# Mutations in a minibinder for a Moraxella GPW/gp25 family protein

The target was a GPW/gp25 family protein from Moraxella.

Target sequence: MISRHDGQVMSHIDQIRQSITDILTTPVGSRVMRRDYGSLLPELIDRPIDDVLILQAYSAIYTALLRWENRVIIEAISIGQVKQGILEVRLYAHLAEFGVDGVLDVGVALS

Starting binder: MPKLATAKELIELAKKAGGKYRPFFRFDRSSDDPDHRVLLTFISDDENSEEFYLPVSEFILLAQ

Modelled complex:
């Protein structure tokens, strides 16, 4: 049970989730001042979801987070079905700041 | 025992599967190998599975 520090822990986890969402939804090359920031995932999700796309999405997600979000250590990734134009990504990660494993759900908007 | 695979081999397998398999990714942290390995599991509808090890360098190539 989380104690009276819940707000601070949840704020940090929410910040990490927001950072992951921003990384995964930002096409590489779309930022003028940091052209390598982001992921290849937006380019992939224009296509029908099949086994090739899923493999490529795993790689794109891992590569981007390895570079841009070092507060998590990815242990596994699960990709859910599209709901209302959003690709649901479930990340199983070690959260080094808290010394625990966690599950982070992130929606990646399809445009 | 998982087979060592390349990115090209796994893409070709996925193309042939046509949605028959559900690939699942996890990182194999038990390895002392500096090029850490990824474990991919393909599970068919009849619950048979194939497992593959991939070096991280090959795993990164999948999206390219």
């Amino acid at each position: 049970m989380i104690s009276r520090h819940d707000g601070q822990v949840m704020s940090h986890i929410d910040q990490i989730r927001q950072s992951i969402t921003d990384i995964l939804t930002t096409p590489v090359g779309s930022r003028v001042m940091r052209r390598d920031y982001g992921s290849l995932l937006p380019e992939l999700i224009d296509r029908p979801i099949d086994d090739v796309l899923i493999l490529q999405a795993y790689s794109a997600i891992y590569t981007a987070l390895l570079r841009w979000e070092n507060r998590v250590i990815i242990e596994a990734i699960s990709i859910g079905q599209v709901k209302q134009g959003i690709l649901e990504v479930r990340l199983y990660a070690h959260l080094a700041e808290f010394g625990v494993d966690g599950v982070l759900d992130v929606g990646v908007a399809l445009s | 025992m998982p087979k060592l695979a390349t990115a090209k081999e796994l893409i070709e397998l996925a193309k042939k599967a046509g949605g028959k398999y559900r690939p699942f990714f996890r990182f194999d942290r038990s390895s002392d190998d500096p090029d850490h390995r990824v474990l991919l599991t393909f599970i068919s509808d009849d619950e048979n599975s194939e497992e593959f090890y991939l070096p991280v360098s090959e795993f990164i190539l999948l999206a390219q």

Every structure and outcome described here was computed, and none was measured.

Design 1. Ala14Lys and Leu62Phe were made in the starting binder. Ala14, in the first helix, lay against target Asp51 and Val52; Leu62, in the second, touched target Ser59 and hydrogen-bonded through its backbone to Gln56. The design came out behind in the prediction. It could not be placed reliably on the target, although crowding by either larger side chain was a possible cause.

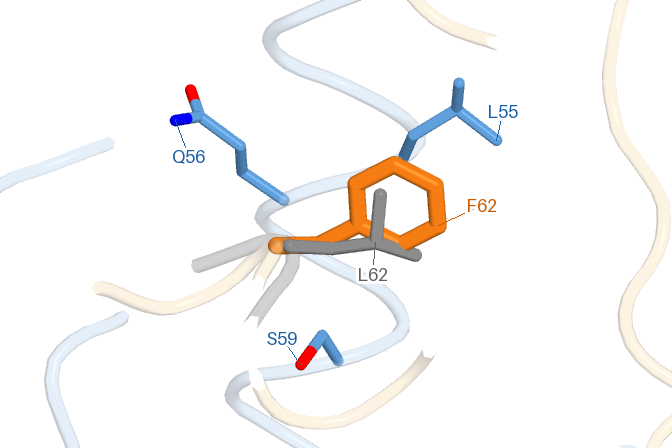
Leu62Phe near target Leu55, Gln56 and Ser59, with the old side chain gray, the new one orange and target residues blue. In every panel, a dashed line is a polar contact in that particular model; the text follows the consensus of the predictions, so the two can differ.

Design 2. Phe59Leu and Leu62Ser both altered the second helix, where Phe59 rested against target Tyr58, Ser59 and Tyr62, and Leu62 against target Ser59. The pair was predicted to destabilize the complex greatly. No trustworthy binding mode emerged, perhaps because both mutations removed nonpolar surface.

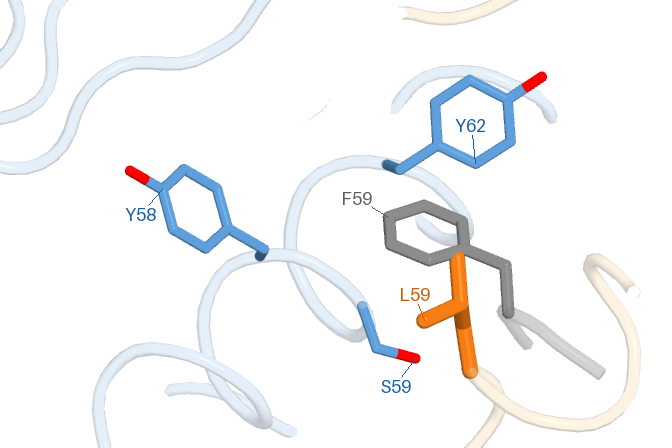
Phe59Leu beside target Tyr58, Ser59 and Tyr62.

Design 3. Leu40Glu replaced a second-strand residue touching target Leu55, and Ala63Phe a second-helix residue touching target Ser59 and Ala60. Together they were predicted to be neutral. Glu40 made no lasting contact, whereas Phe63 reached target Leu40, Leu44, Gln56 and Ala60. Burial of the new ring may have offset the lost leucine contact.

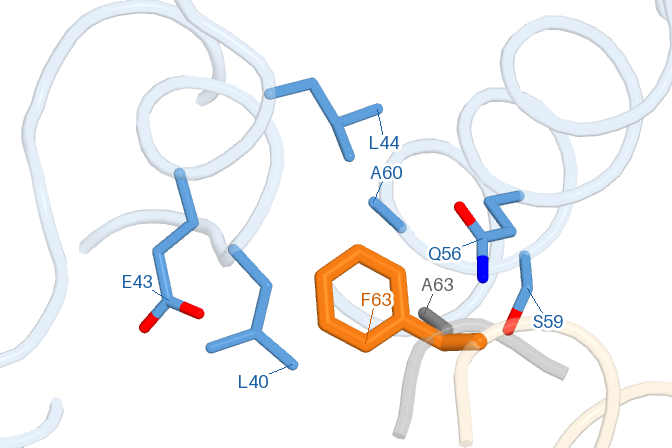
Ala63Phe among target Leu40, Leu44, Gln56 and Ala60.

Design 4. Glu12Ala and Lys15Arg lay in the first helix, where Glu12 had no persistent partner and Lys15 only grazed target Val52. This design was predicted to bind more tightly and became the running best. Arg15 settled against target Val52, while Ala12 stayed clear of the target. The longer arginine may have covered the valine better, or alanine may have steadied the helix; their effects were not separated.

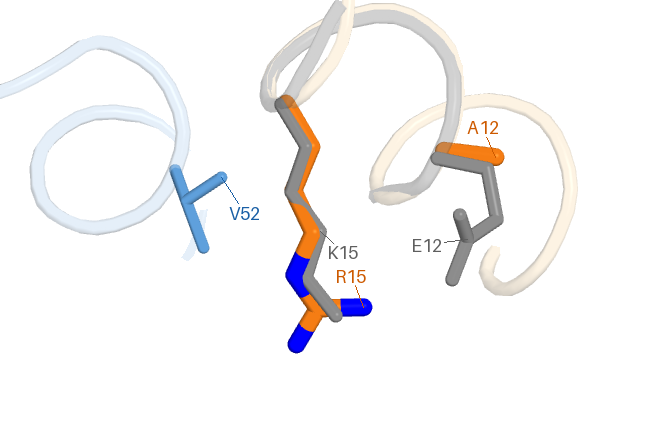
Lys15Arg and Glu12Ala, shown with target Val52.

Design 5. Ile11Arg and Pro23Ile were added to the running best. Ile11, in the first helix, touched target Val52; the loop residue Pro23 met target Ile54, Leu55 and Tyr58. The prediction was essentially unchanged. Arg11 only skimmed the target, but Ile23 lay against target Asp51, Leu55 and Tyr58 and kept proline's backbone hydrogen bond to Tyr58. Another nonpolar residue could apparently serve at this site.

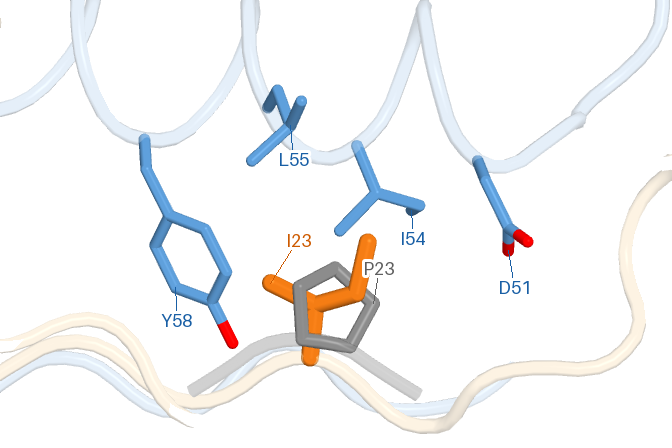
Pro23Ile with target Asp51, Ile54, Leu55 and Tyr58.

Design 6. Phe59Leu was paired with Ala63His, changing residues that lay against target Tyr58, Ser59 and Tyr62, and against target Ser59 and Ala60, respectively. The design came out far behind in the prediction, and its position on the target was uncertain. The resemblance to design 2 cast suspicion on Phe59Leu, although histidine could also have contributed.

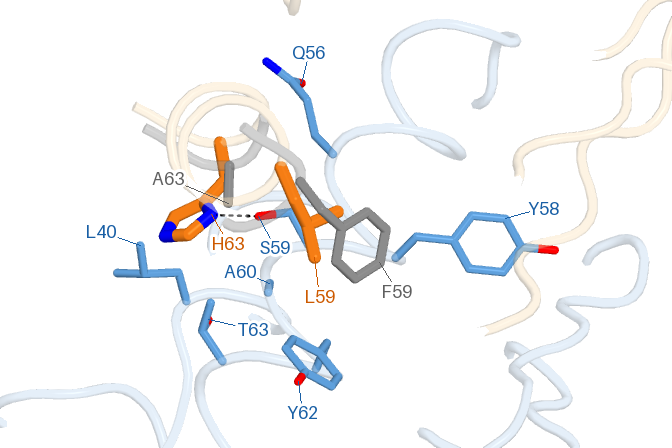
Ala63His and Phe59Leu near target Tyr58, Ser59, Ala60 and Tyr62.

Design 7. Leu40Phe and Phe59Met changed the strand residue against target Leu55 and the helix residue between target Tyr58 and Tyr62. Weaker binding was predicted. Phe40 reached target Tyr58 as well as Leu55, but Met59 lost Tyr58, and binder Val56 and Ile60 left target Tyr62. A flexible methionine may have supported this aromatic cluster less well than a flat ring.

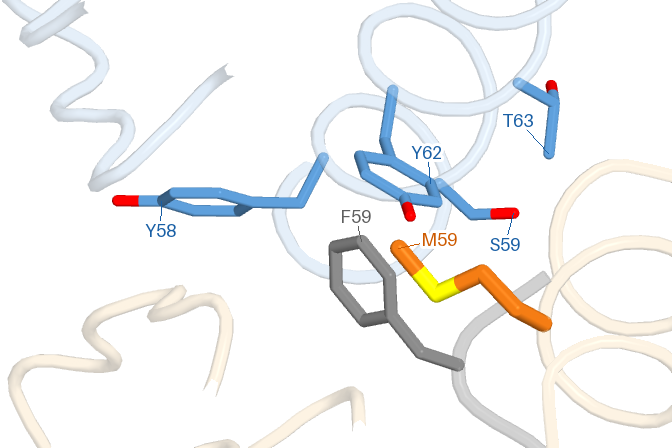
Phe59Met beside target Tyr58, Ser59, Tyr62 and Thr63.

Design 8. Tyr21Asp and Arg29His fell in loops. Tyr21 made a backbone hydrogen bond to target Asp51, and Arg29 touched target Ile73 and formed a salt bridge with Glu75. The combination was predicted to be neutral. Asp21 kept only a glancing contact and His29 had no steady partner, suggesting that these polar links contributed little, as is common where water competes for them.

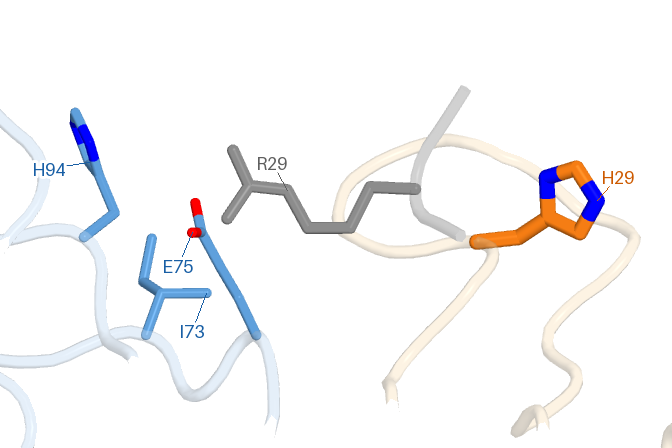
Arg29His near target Ile73, Glu75 and His94.

Design 9. Pro23Thr and Leu62Lys replaced the proline against target Ile54, Leu55 and Tyr58 and the leucine beside target Gln56 and Ser59. They were predicted to be strongly deleterious. No dependable placement was found, so the cause remained open; one possibility was the cost of burying a hydroxyl group or a charge where nonpolar side chains had been.

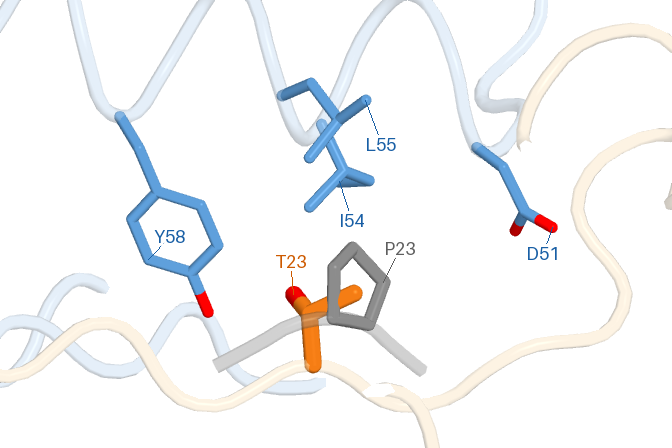
Pro23Thr, with the variant laid onto the earlier design's pose, near target Asp51, Ile54, Leu55 and Tyr58.

Design 10. Leu40Tyr and Ala63Leu enlarged the residues touching target Leu55 and target Ser59 and Ala60, respectively. The prediction put this design behind the running best. Tyr40 stayed on target Leu55 and Leu63 spread to target Leu40 and Gln56, but binder Phe42 lost Leu55 and binder Val56 lost Tyr62. The added bulk may have displaced neighbors that already fitted.

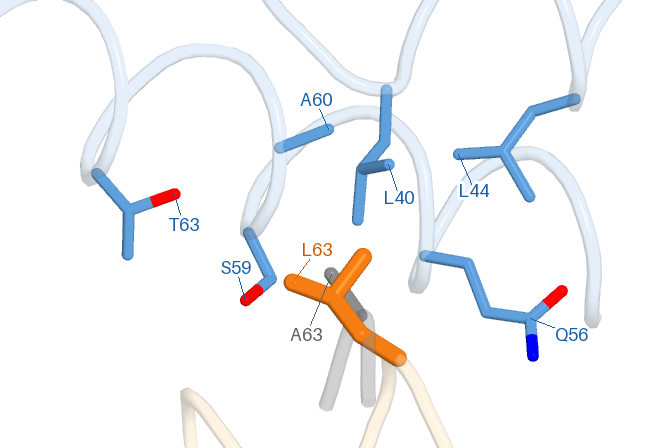
Ala63Leu among target Leu40, Gln56, Ser59 and Ala60.

Design 11. Phe59Thr accompanied Ala63Leu, altering the ring against target Tyr58, Ser59 and Tyr62 and the methyl group against target Ser59 and Ala60. These mutations were predicted to destabilize the complex. Leu63 sat as in design 10, while Thr59, like methionine, failed to reach target Tyr58, and binder Val56 and Ile60 again left target Tyr62. This was consistent with a need for the ring, without isolating it.

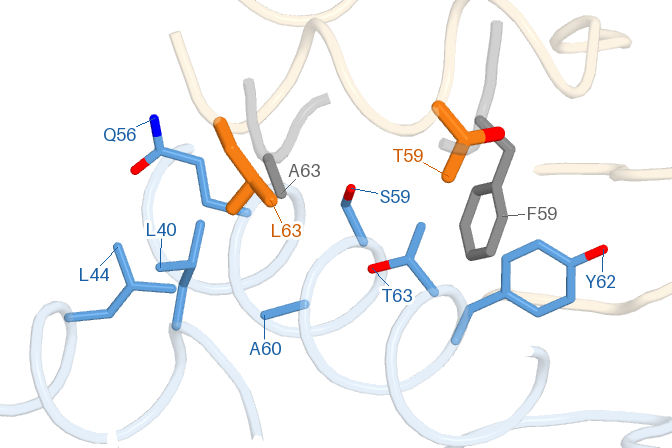
Ala63Leu and Phe59Thr near target Gln56, Ser59, Ala60 and Tyr62.

Design 12. Tyr21Trp changed the loop residue bonded to target Asp51. Phe27Glu changed a first-strand residue that touched target Tyr62, Ile74 and Glu75 and paired with the Glu75 backbone. The design came out level in the prediction. Trp21 merely brushed target Asp51, while Glu27 kept the backbone pairing and hydrogen-bonded to target Tyr62. The main chain seemed to matter more here than the ring.

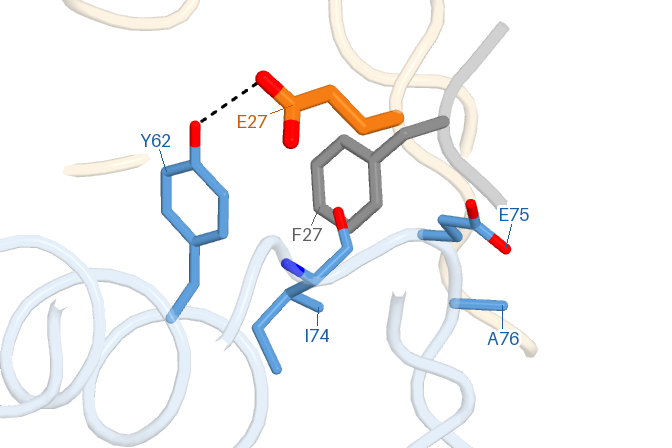
Phe27Glu with target Tyr62, Ile74, Glu75 and Ala76.

Design 13. Phe24Tyr altered a first-strand residue in faint contact with target Tyr58 and Ser78, and Arg29Trp replaced the salt-bridge partner of target Glu75. No appreciable change in binding was predicted. Tyr24 just grazed target Tyr58, and Trp29 target Ile74. As in design 8, the salt bridge appeared dispensable.

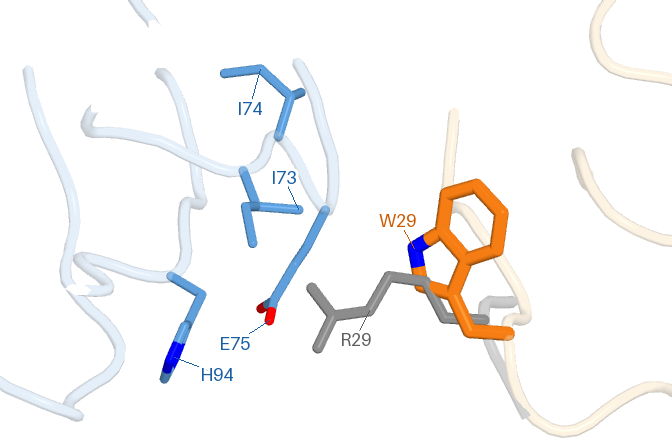
Arg29Trp near target Ile73, Ile74, Glu75 and His94.

Design 14. Ile11Lys and Phe27Ala replaced the isoleucine on target Val52 and the ring against target Tyr62, Ile74 and Glu75. The design was predicted to bind much more tightly and became the running best. Lys11 still touched target Val52, and Ala27 retained Tyr62 and the backbone bond to Glu75. Binder Arg22 now lay on target Ile54 and hydrogen-bonded to the Gly80 backbone, while binder Arg15 left Val52. A smaller residue 27 may have let the strand seat better, but lysine's contribution could not be separated.

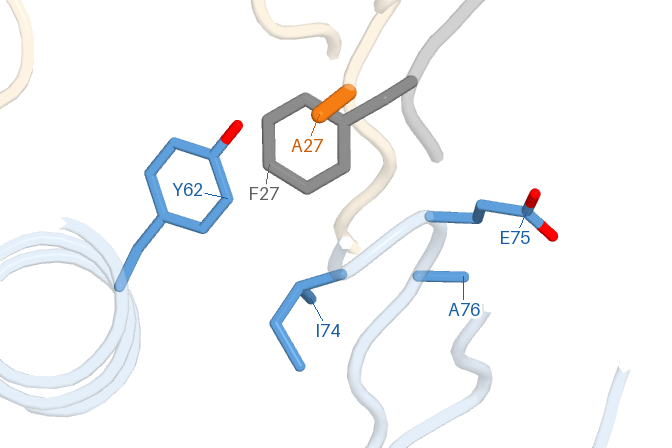
Phe27Ala beside target Tyr62, Ile74, Glu75 and Ala76.

Design 15. Phe25Glu and Ile60Leu were made in the new running best. Phe25, in the first strand, touched target Tyr58, Tyr62, Ala76 and Ile77 and paired with the Ile77 backbone; Ile60, in the second helix, touched target Thr63. A large destabilization of the complex was predicted. Leu60 preserved isoleucine's contacts, but Glu25 lost hold of the target, as did binder Arg22. The likelier cause was a carboxylate facing the largely nonpolar groove between the target's helix and strand.

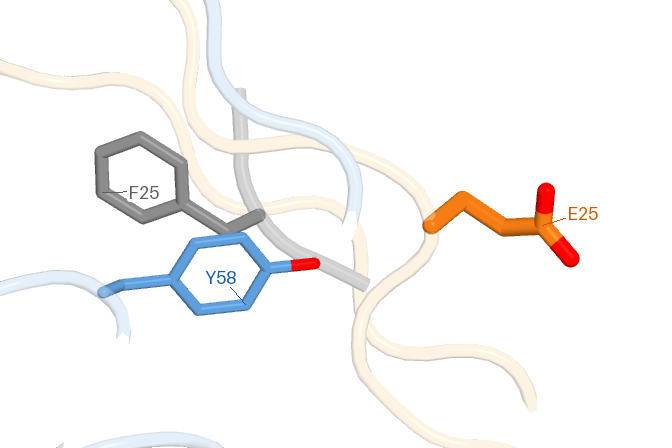
Phe25Glu near target Tyr58, with the old binder laid onto the new pose.

Design 16. Ala27Met enlarged the strand residue beside target Tyr62 and Glu75, and Leu62Phe the helix residue whose backbone bonded to target Gln56. The result fell far behind in the prediction. Met27 added contact with target Glu75, and Phe62 with target Leu55 and Ser59, yet binder Arg22 lost Ile54 and Gly80, and binder Ala14 lost Leu55. Either bulkier residue may have pushed the binder out of its improved seating.

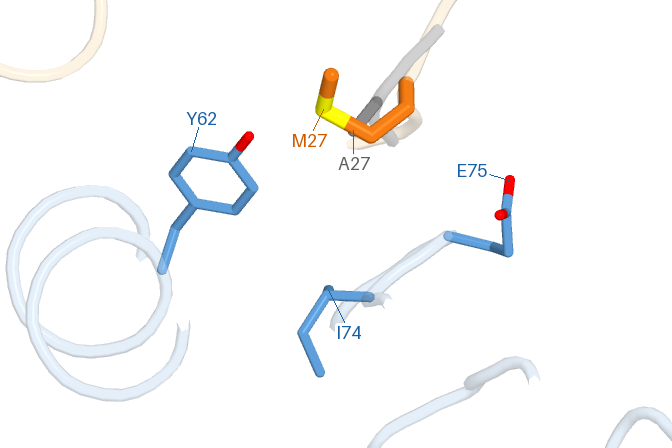
Ala27Met with target Tyr62, Ile74 and Glu75.

Design 17. His36Ala removed a loop side chain that hydrogen-bonded to target Tyr62 and touched Leu66, while Ala63Leu again changed the residue over target Ser59 and Ala60. Far weaker binding was predicted. Ala36 made no stable contact, Leu63 extended to target Leu40 and Gln56, and binder Arg22 disengaged. Losing histidine probably mattered, though Ala63Leu had also appeared in other unfavorable designs.

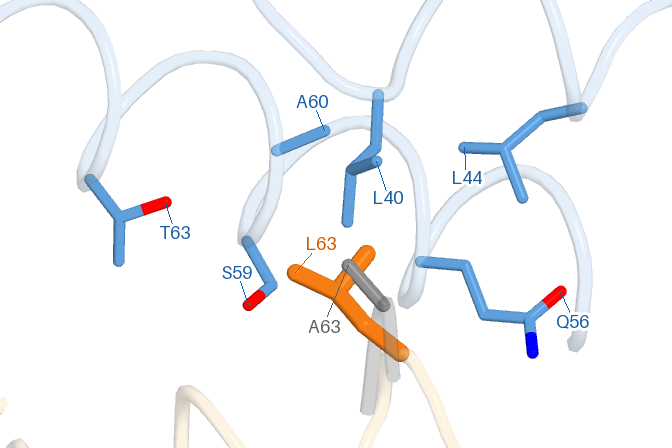
Ala63Leu near target Leu40, Gln56, Ser59 and Ala60.

Design 18. His36Phe and Leu40Val replaced the histidine at target Tyr62 and Leu66 and the leucine against target Leu55 and Tyr58. The pair was predicted to be highly deleterious. Phe36 and Val40 only skimmed target Tyr62 and Leu55, respectively, and binder Arg22 again lost its partners. Phenylalanine, like alanine, lacked histidine's hydrogen-bonding groups, and valine's shorter reach may have added to the loss.

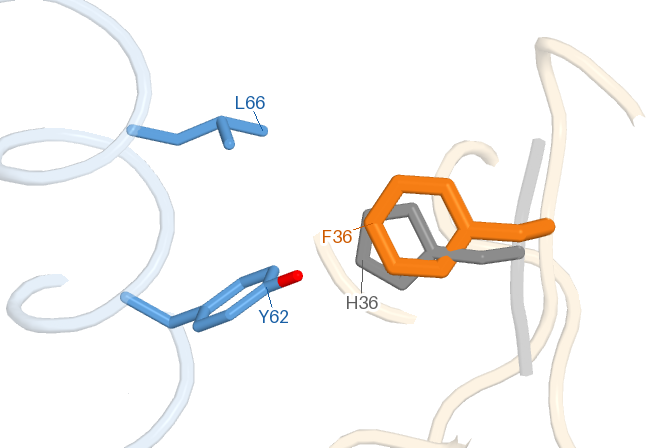
His36Phe beside target Tyr62 and Leu66.

Design 14 was the best overall. It carried Ile11Lys, Glu12Ala, Lys15Arg and Phe27Ala, and came out far ahead of the starting binder in the prediction, with a confidently modelled interface.

Final binder: MPKLATAKELKALARKAGGKYRPFFRADRSSDDPDHRVLLTFISDDENSEEFYLPVSEFILLAQ

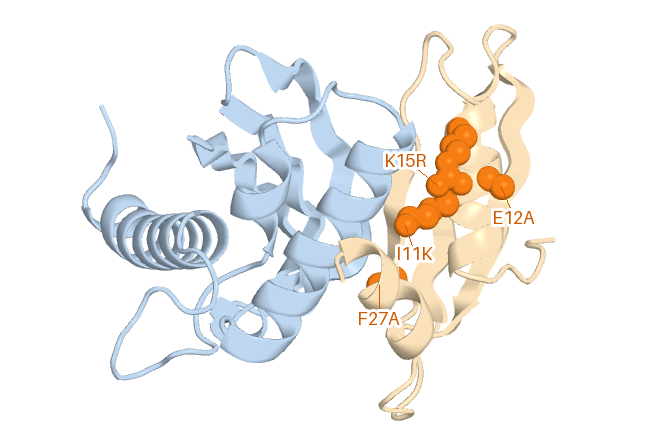
The final complex, with the target pale blue, the binder pale orange and side chains that differ from the start as orange spheres.

The predictions favored a binder that covered the target's helical face from Val52 to Leu66 and paired with its strand at Glu75 and Ile77. Because mutations came in pairs, individual preferences remained inferences. At the center, the models favored phenylalanine at binder positions 25 and 59, against target Tyr58, and histidine at 36, hydrogen-bonded to target Tyr62. Around target Leu55, they favored nonpolar residues: proline or isoleucine at 23, leucine at 40 and the original Phe42. Small side chains suited binder positions 14, 27 and 63, although phenylalanine at 63 was tolerated alongside Leu40Glu. Leucine was best retained at 62, and the best model had Lys11 on target Val52 and Arg22 reaching target Ile54 and Gly80.

Binder positions 21 and 29 accepted varied side chains. The changes to avoid, according to the predictions, were a charge at 25, loss of the ring at 59 or the histidine at 36, and added bulk that gained local contacts at the expense of the wider fit.